An exposed tryptophan, the kind of side chain that can stack against a DNA base, sits among the arginine-bearing strands of this site on a single-stranded DNA-binding protein from Clostridia.

The target sequence is: MNKVILMGRLTKDPELRYTNVNNIPVCRFTLAVDRRFQRQGEERQADFIPIVAWDKLAEFCSKYFIKGQQVAVTGRLQLRTWDDNEGKRHYVTEVIAEEAYFADSKRESGTDNISDNYVAENDDSDSDIDDELPF

The starting design is a 65-residue minibinder: GEIESVELDGNRTIIYFTKDGKPTVVELEENFKDVVAFADPEDPDVFVIYARDKDNNKYTYSVRV

Computed backbone of the complex, before any changes:
């Protein structure tokens, strides 16, 4: 069994590209995932996790996710090593996304209803929040 | 560097790059019908290649150009 569940913010806008023959959509972005513990006076620390999405999920991520947005991603962890032509060994960790959700919290409004400043973030994926956020 | 084109040649996938105005060729030892490449955001000389075979198996490669 190989499953990861991440919540973090996009470091940049997603990059969408299509494969050369069948035009399969592929989307890449990086999540900044904050570490749980932070003492007063310490620098904030985050892990930067590369995410790749394929097919319909790629199009969803590229269309609806933007830099700085908080999202949740479930997927499979992929680890690999490779040696470059200079003899240096590289270790790469990447998540192949299976599900993706908005995870932004609403702020600003004094009302108890849908008090989200990001009404647009609650479009298609908002109806699925219960499916996407609880792990 | 920029990706110029991607070709399939027998049991290989051949990727043509331009780096600093110089053409560079990278070969993958498997025949993939569908490929796409992204520049590594941390290293401009590195590309990450995503491929899918006829059975929809997903592959990832890194290359330095």

All structures and shifts in binding described here come from computation, not experiment.

At the start, the binder's fourth strand runs along target residues R17 to N22. Its fifth strand presents Y50 and R52 to that tryptophan, W54, and its sixth reaches the target's R80 and W82. Each mutant is made from the running best and compared with it, and a change is carried forward only if predicted binding improves.

## D34L

D34L, in the binder's fourth strand, is predicted to diminish binding greatly. The aspartate hydrogen-bonds to the target's T19 and N22 and to the backbone of V21 and N22. Leucine's side chain can form none of these bonds, which probably explains the loss, although the mutant cannot be placed reliably on the target.

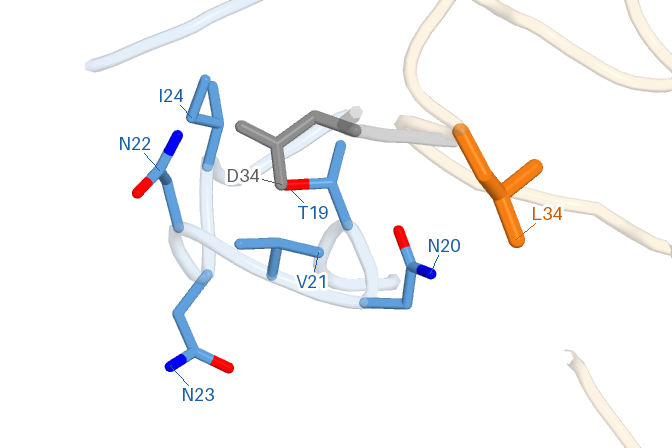
D34L is laid onto the earlier design's pose near target residues T19 to I24, with the old side chain gray, the new one orange and the target's residues blue. Each close-up shows one of several predicted models, with close polar atoms joined by dashes; only those that persist from model to model count as bonds in the text.

## R52K

With R52K, in the fifth strand, predicted binding is essentially unchanged. Like arginine, lysine lies against the target's I24 and W54 and forms a salt bridge with D55. Either long, positive side chain seems to serve, and arginine stays.

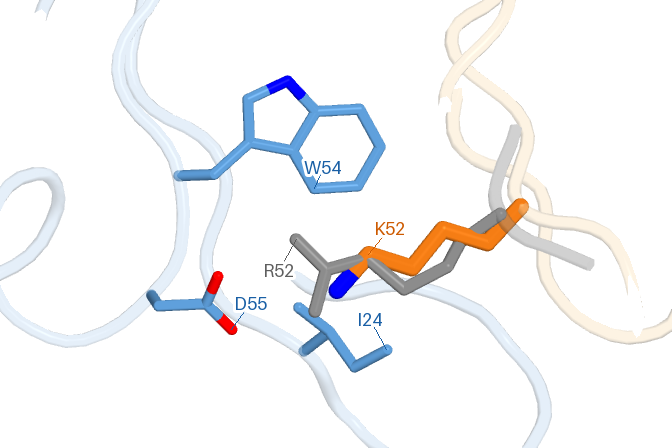
R52K is shown with target residues I24, W54 and D55.

## S62R

The modelled interaction gets much weaker with S62R, in the sixth strand. Serine hydrogen-bonds to the target's R80 and touches W82. Arginine keeps W82 and reaches V92, but gives up the hydrogen bond and brings its charge near the target's R28, where repulsion is likely. Binder R64 also loses its salt bridge to target D84.

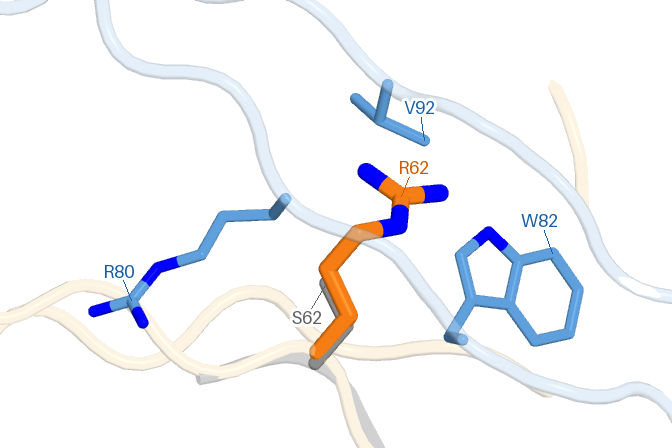
S62R is shown with target residues R80, W82 and V92.

## V35Y

The fourth-strand mutant V35Y is expected to be a weaker binder. Backbone pairing with the target's N20 survives, while another hydrogen bond to N20 gives way to packing. Farther off, binder R64 loses its salt bridge to target D84. The bulky ring may shift how the sheet sits.

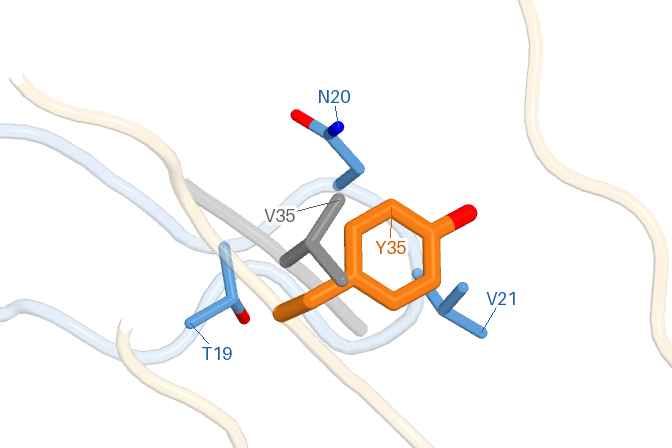
V35Y appears beside target residues T19, N20 and V21.

## T60S

T60S, in the sixth strand, is predicted to boost binding. Threonine only rests against the target's R80, whereas serine hydrogen-bonds to both R80 and E94. Removing the methyl group plausibly frees the hydroxyl to turn toward these charged partners. Nearby, binder K58 gains contacts with the target's Q78 and I96. This mutant becomes the running best.

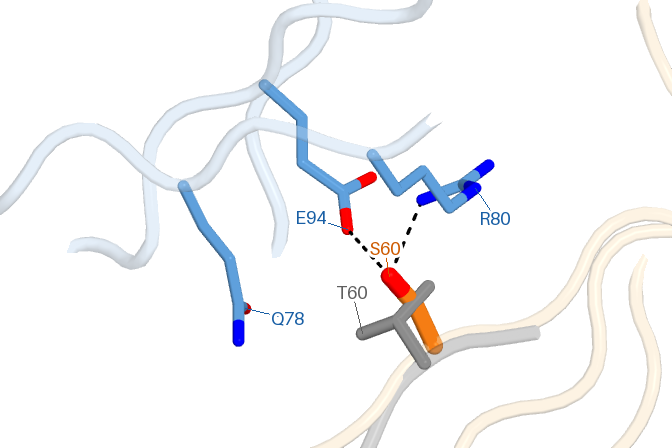
T60S is shown with target residues Q78, R80 and E94.

## K58P

Predicted binding is improved by K58P, also in the sixth strand. Proline retains the contact with target I96 and the backbone hydrogen bond to Q78, and exchanges W54 for R76. Shedding a positive charge near that arginine may help, though contacts also rearrange around binder D34, which now touches target W54. The running best is now T60S/K58P.

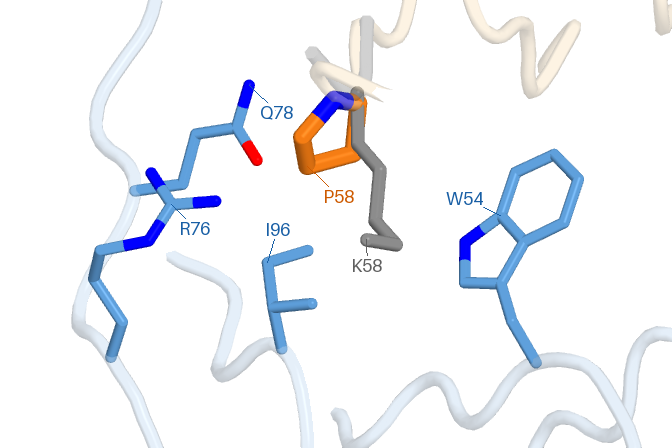
K58P appears among target residues W54, R76, Q78 and I96.

## R52F

R52F sharply reduces predicted binding. Phenylalanine still meets the target's W54 and adds T19 and V26, but the salt bridge to D55 is gone. Since lysine is tolerated here, the positive charge appears to matter more than extra nonpolar contact.

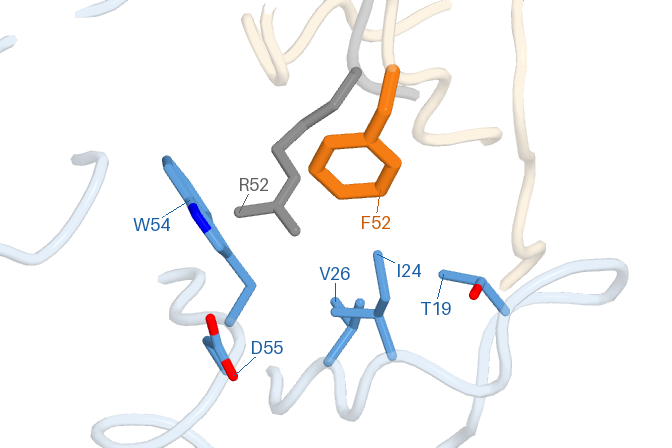
R52F is shown with target residues T19, V26, W54 and D55.

## V48N

With V48N, in the fifth strand, the modelled interaction gets weaker. Valine just grazes the target's R28, R80 and E94, and asparagine grazes only the arginines. Such faint contacts explain little. Asparagine is less suited to a strand and may unsettle the binder's sheet.

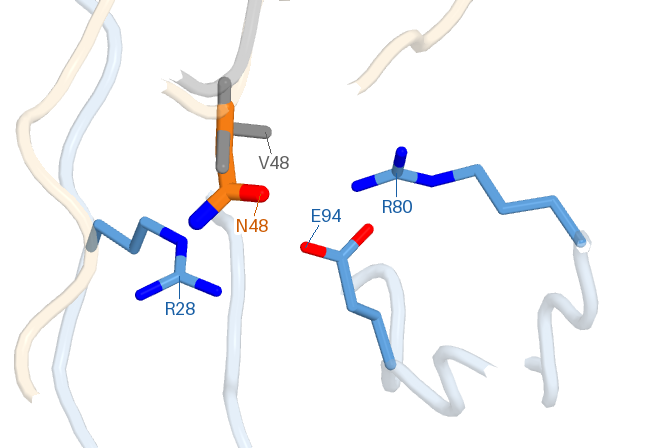
V48N is shown with target residues R28, R80 and E94.

## P58Y

P58Y leaves predicted binding about the same. Tyrosine keeps the contacts with target I96 and Q78 and leans on W54 in place of R76. That such different uncharged residues do equally well suggests the earlier gain comes from removing lysine. Proline is retained.

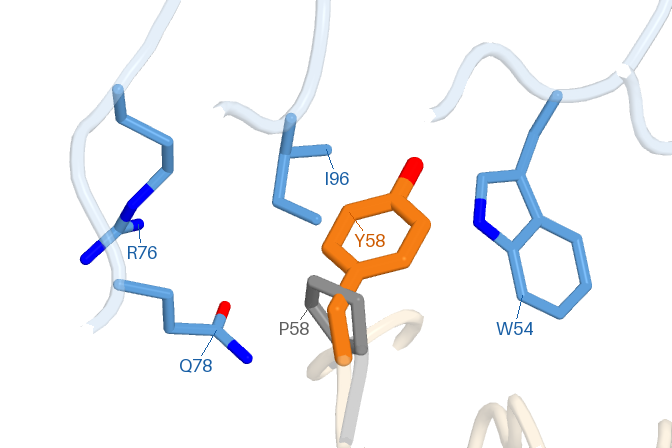
P58Y appears among target residues W54, R76, Q78 and I96.

## P41E

The loop change P41E makes little difference to predicted binding. Proline only brushes the target's R28, while glutamate hydrogen-bonds to T30. That gain may be offset elsewhere, as binder Y50 stops packing against target E94 and binder P58 loses its bond to target Q78.

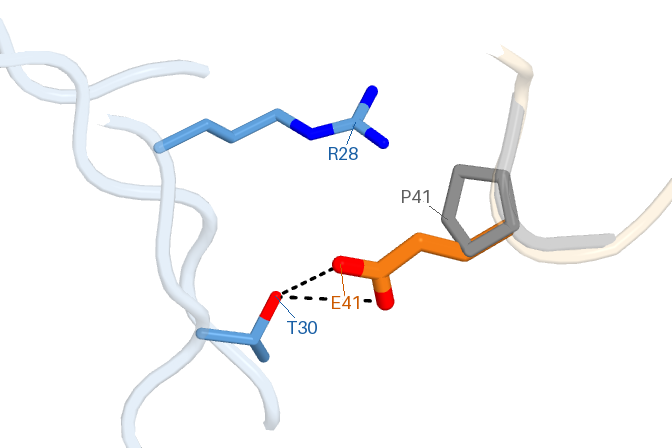
P41E is shown with target residues R28 and T30.

## V48D

V48D is expected to give a far weaker binder. Yet aspartate forms salt bridges with the target's R28 and R80, which valine hardly reaches. As with asparagine, contacts shift as far away as binder I3 and K33. Both results suggest that a nonpolar, strand-favoring residue is worth more here than polar pairing.

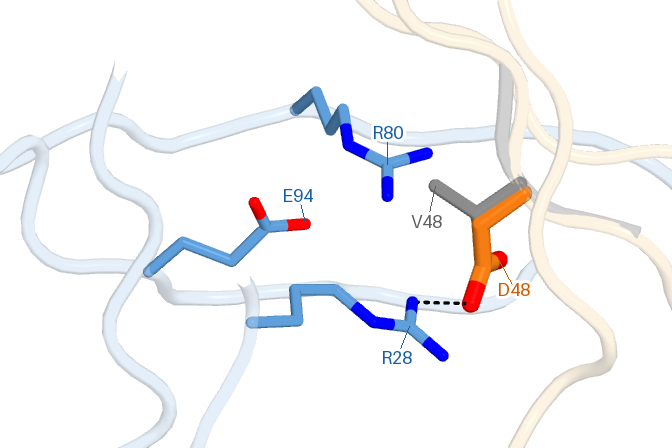
V48D is shown with target residues R28, R80 and E94.

## D34P

Predicted binding falls steeply with D34P. In the running best, aspartate touches the target's T19 and W54 and hydrogen-bonds to N22. Proline touches T19 and I24 but lacks that bond. Together with the leucine result, this points to a need for a hydrogen-bonding side chain beside the target's loop.

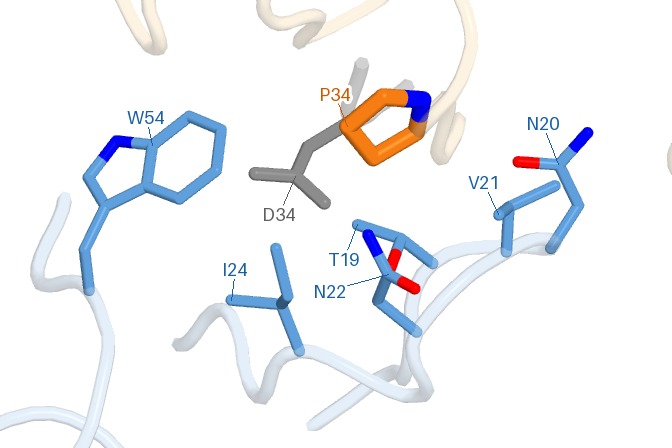
D34P appears with target residues T19, N22, I24 and W54.

## G1D

G1D, at the binder's amino terminus, is predicted to diminish binding. Glycine makes only glancing contact with the target's R17, and aspartate gains a backbone hydrogen bond to it, without a salt bridge. The contacts do not account for the decline.

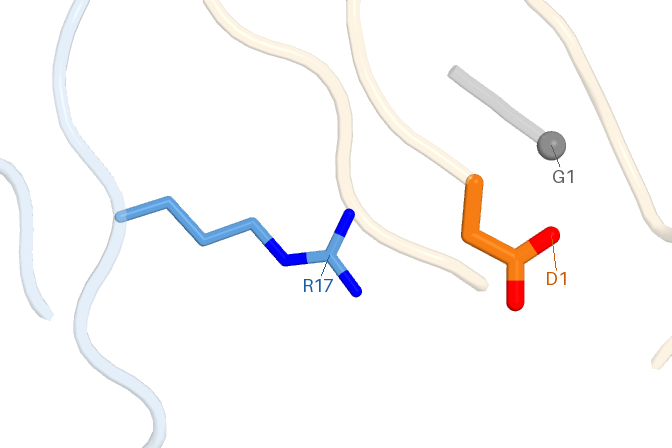
G1D is shown beside target residue R17.

## V35N

The modelled interaction gets much weaker with V35N. Backbone pairing with target N20 persists and is joined by another hydrogen bond, but binder I3 and V6 lose touch with N20, and binder K33 loses its bond to target N22. With tyrosine also disfavored, compact, nonpolar valine probably helps hold this edge of the binder in shape.

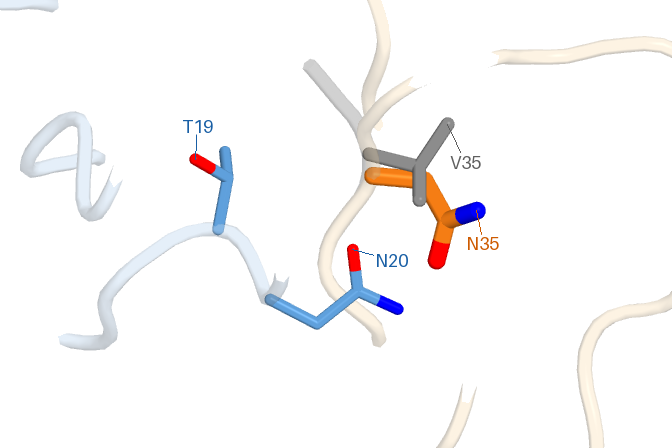
V35N is shown with target residues T19 and N20.

## I3V

I3V, in the first strand, reduces predicted binding. Isoleucine reaches the target's N20, whereas valine, one carbon smaller, makes no lasting contact, so reach seems to count. The backbone hydrogen bond between binder P58 and target Q78 is also lost.

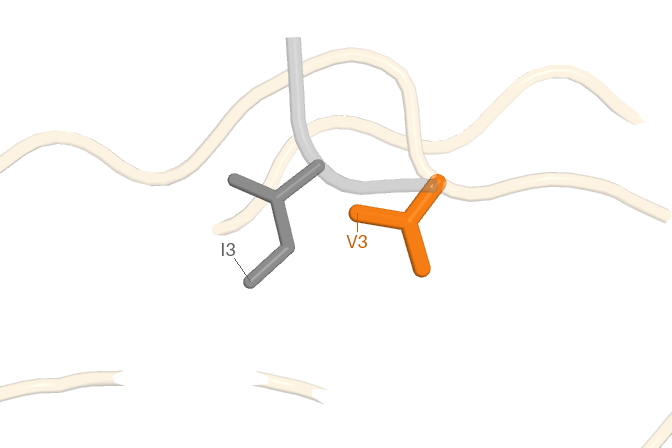
I3V is shown with the old binder laid onto the new pose and no target residue close enough to draw.

## D43Y

The loop mutant D43Y is expected to be a stronger binder. Aspartate has no stable partner on the target, while tyrosine lies against W82 and H90, whose aromatic rings likely suit its flat face. Binder V48 also settles against target R80, although binder S60 loses its bond to target E94. The change joins the running best.

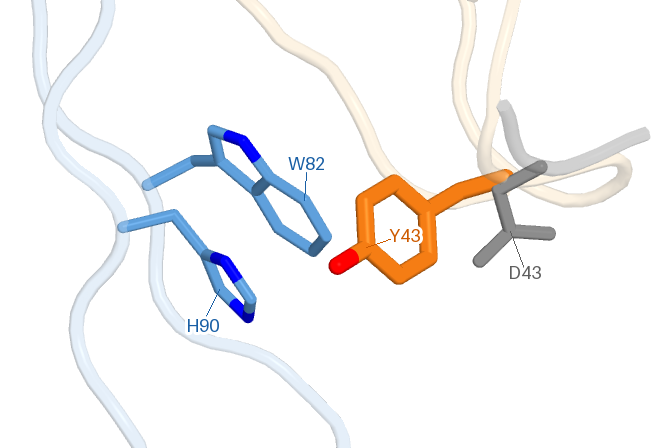
D43Y is shown with target residues W82 and H90.

## P41E with Y43

Made again on this running best, P41E leaves predicted binding essentially unchanged. Proline skims the target's R28, and glutamate only skims K12, R28 and T30, apparently too loosely for its charge to matter. Proline stays.

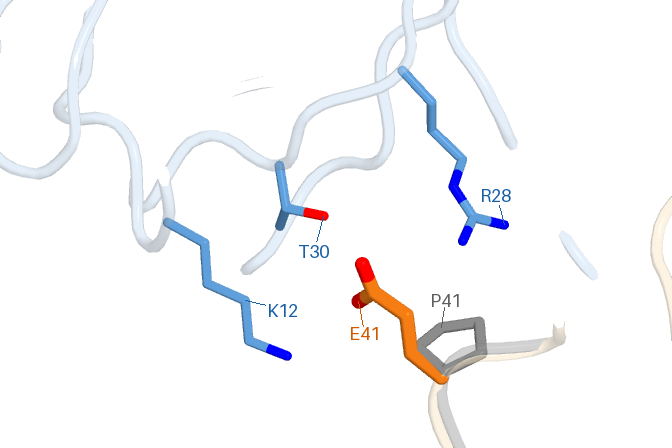
P41E is shown with target residues K12, R28 and T30.

## What the target asks of a binder

The best design overall is D43Y/K58P/T60S, predicted to bind far more strongly than the start through a confidently modelled interface.

Its sequence is: GEIESVELDGNRTIIYFTKDGKPTVVELEENFKDVVAFADPEYPDVFVIYARDKDNNPYSYSVRV

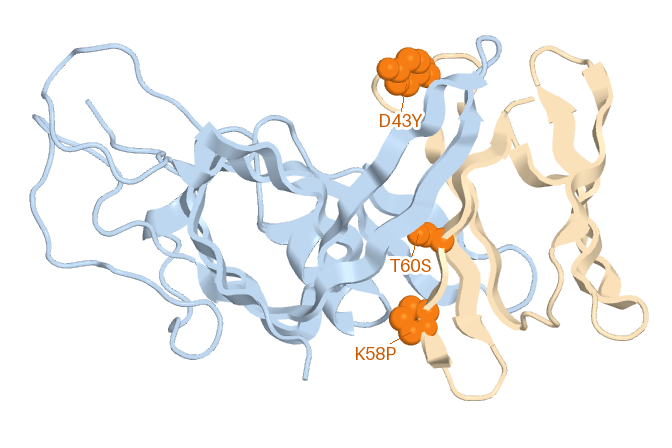
The final complex shows the target in pale blue and the binder in pale orange, with side chains that differ from the start as orange spheres.

Along the target's R17 to N22, the predictions favor a binder strand with a hydrogen-bonding aspartate at 34 and a compact valine at 35, supported by isoleucine at 3. Binder V36, F38 and Y50 also make broad contacts, though no mutant tests them. Beside the target's W54 and D55, binder position 52 does best with a long, positive side chain. Around the target's R80, the favored binder residues are small serines at 60 and 62 and a nonpolar valine at 48. Uncharged proline or tyrosine suits position 58, and an aromatic ring at 43 suits the target's W82 and H90.

The predictions disfavor a bulky positive residue near the target's R28, loss of the polar side chain at 34 or the charge at 52, and polar replacements for the valines at 35 and 48, even when these add hydrogen bonds or salt bridges.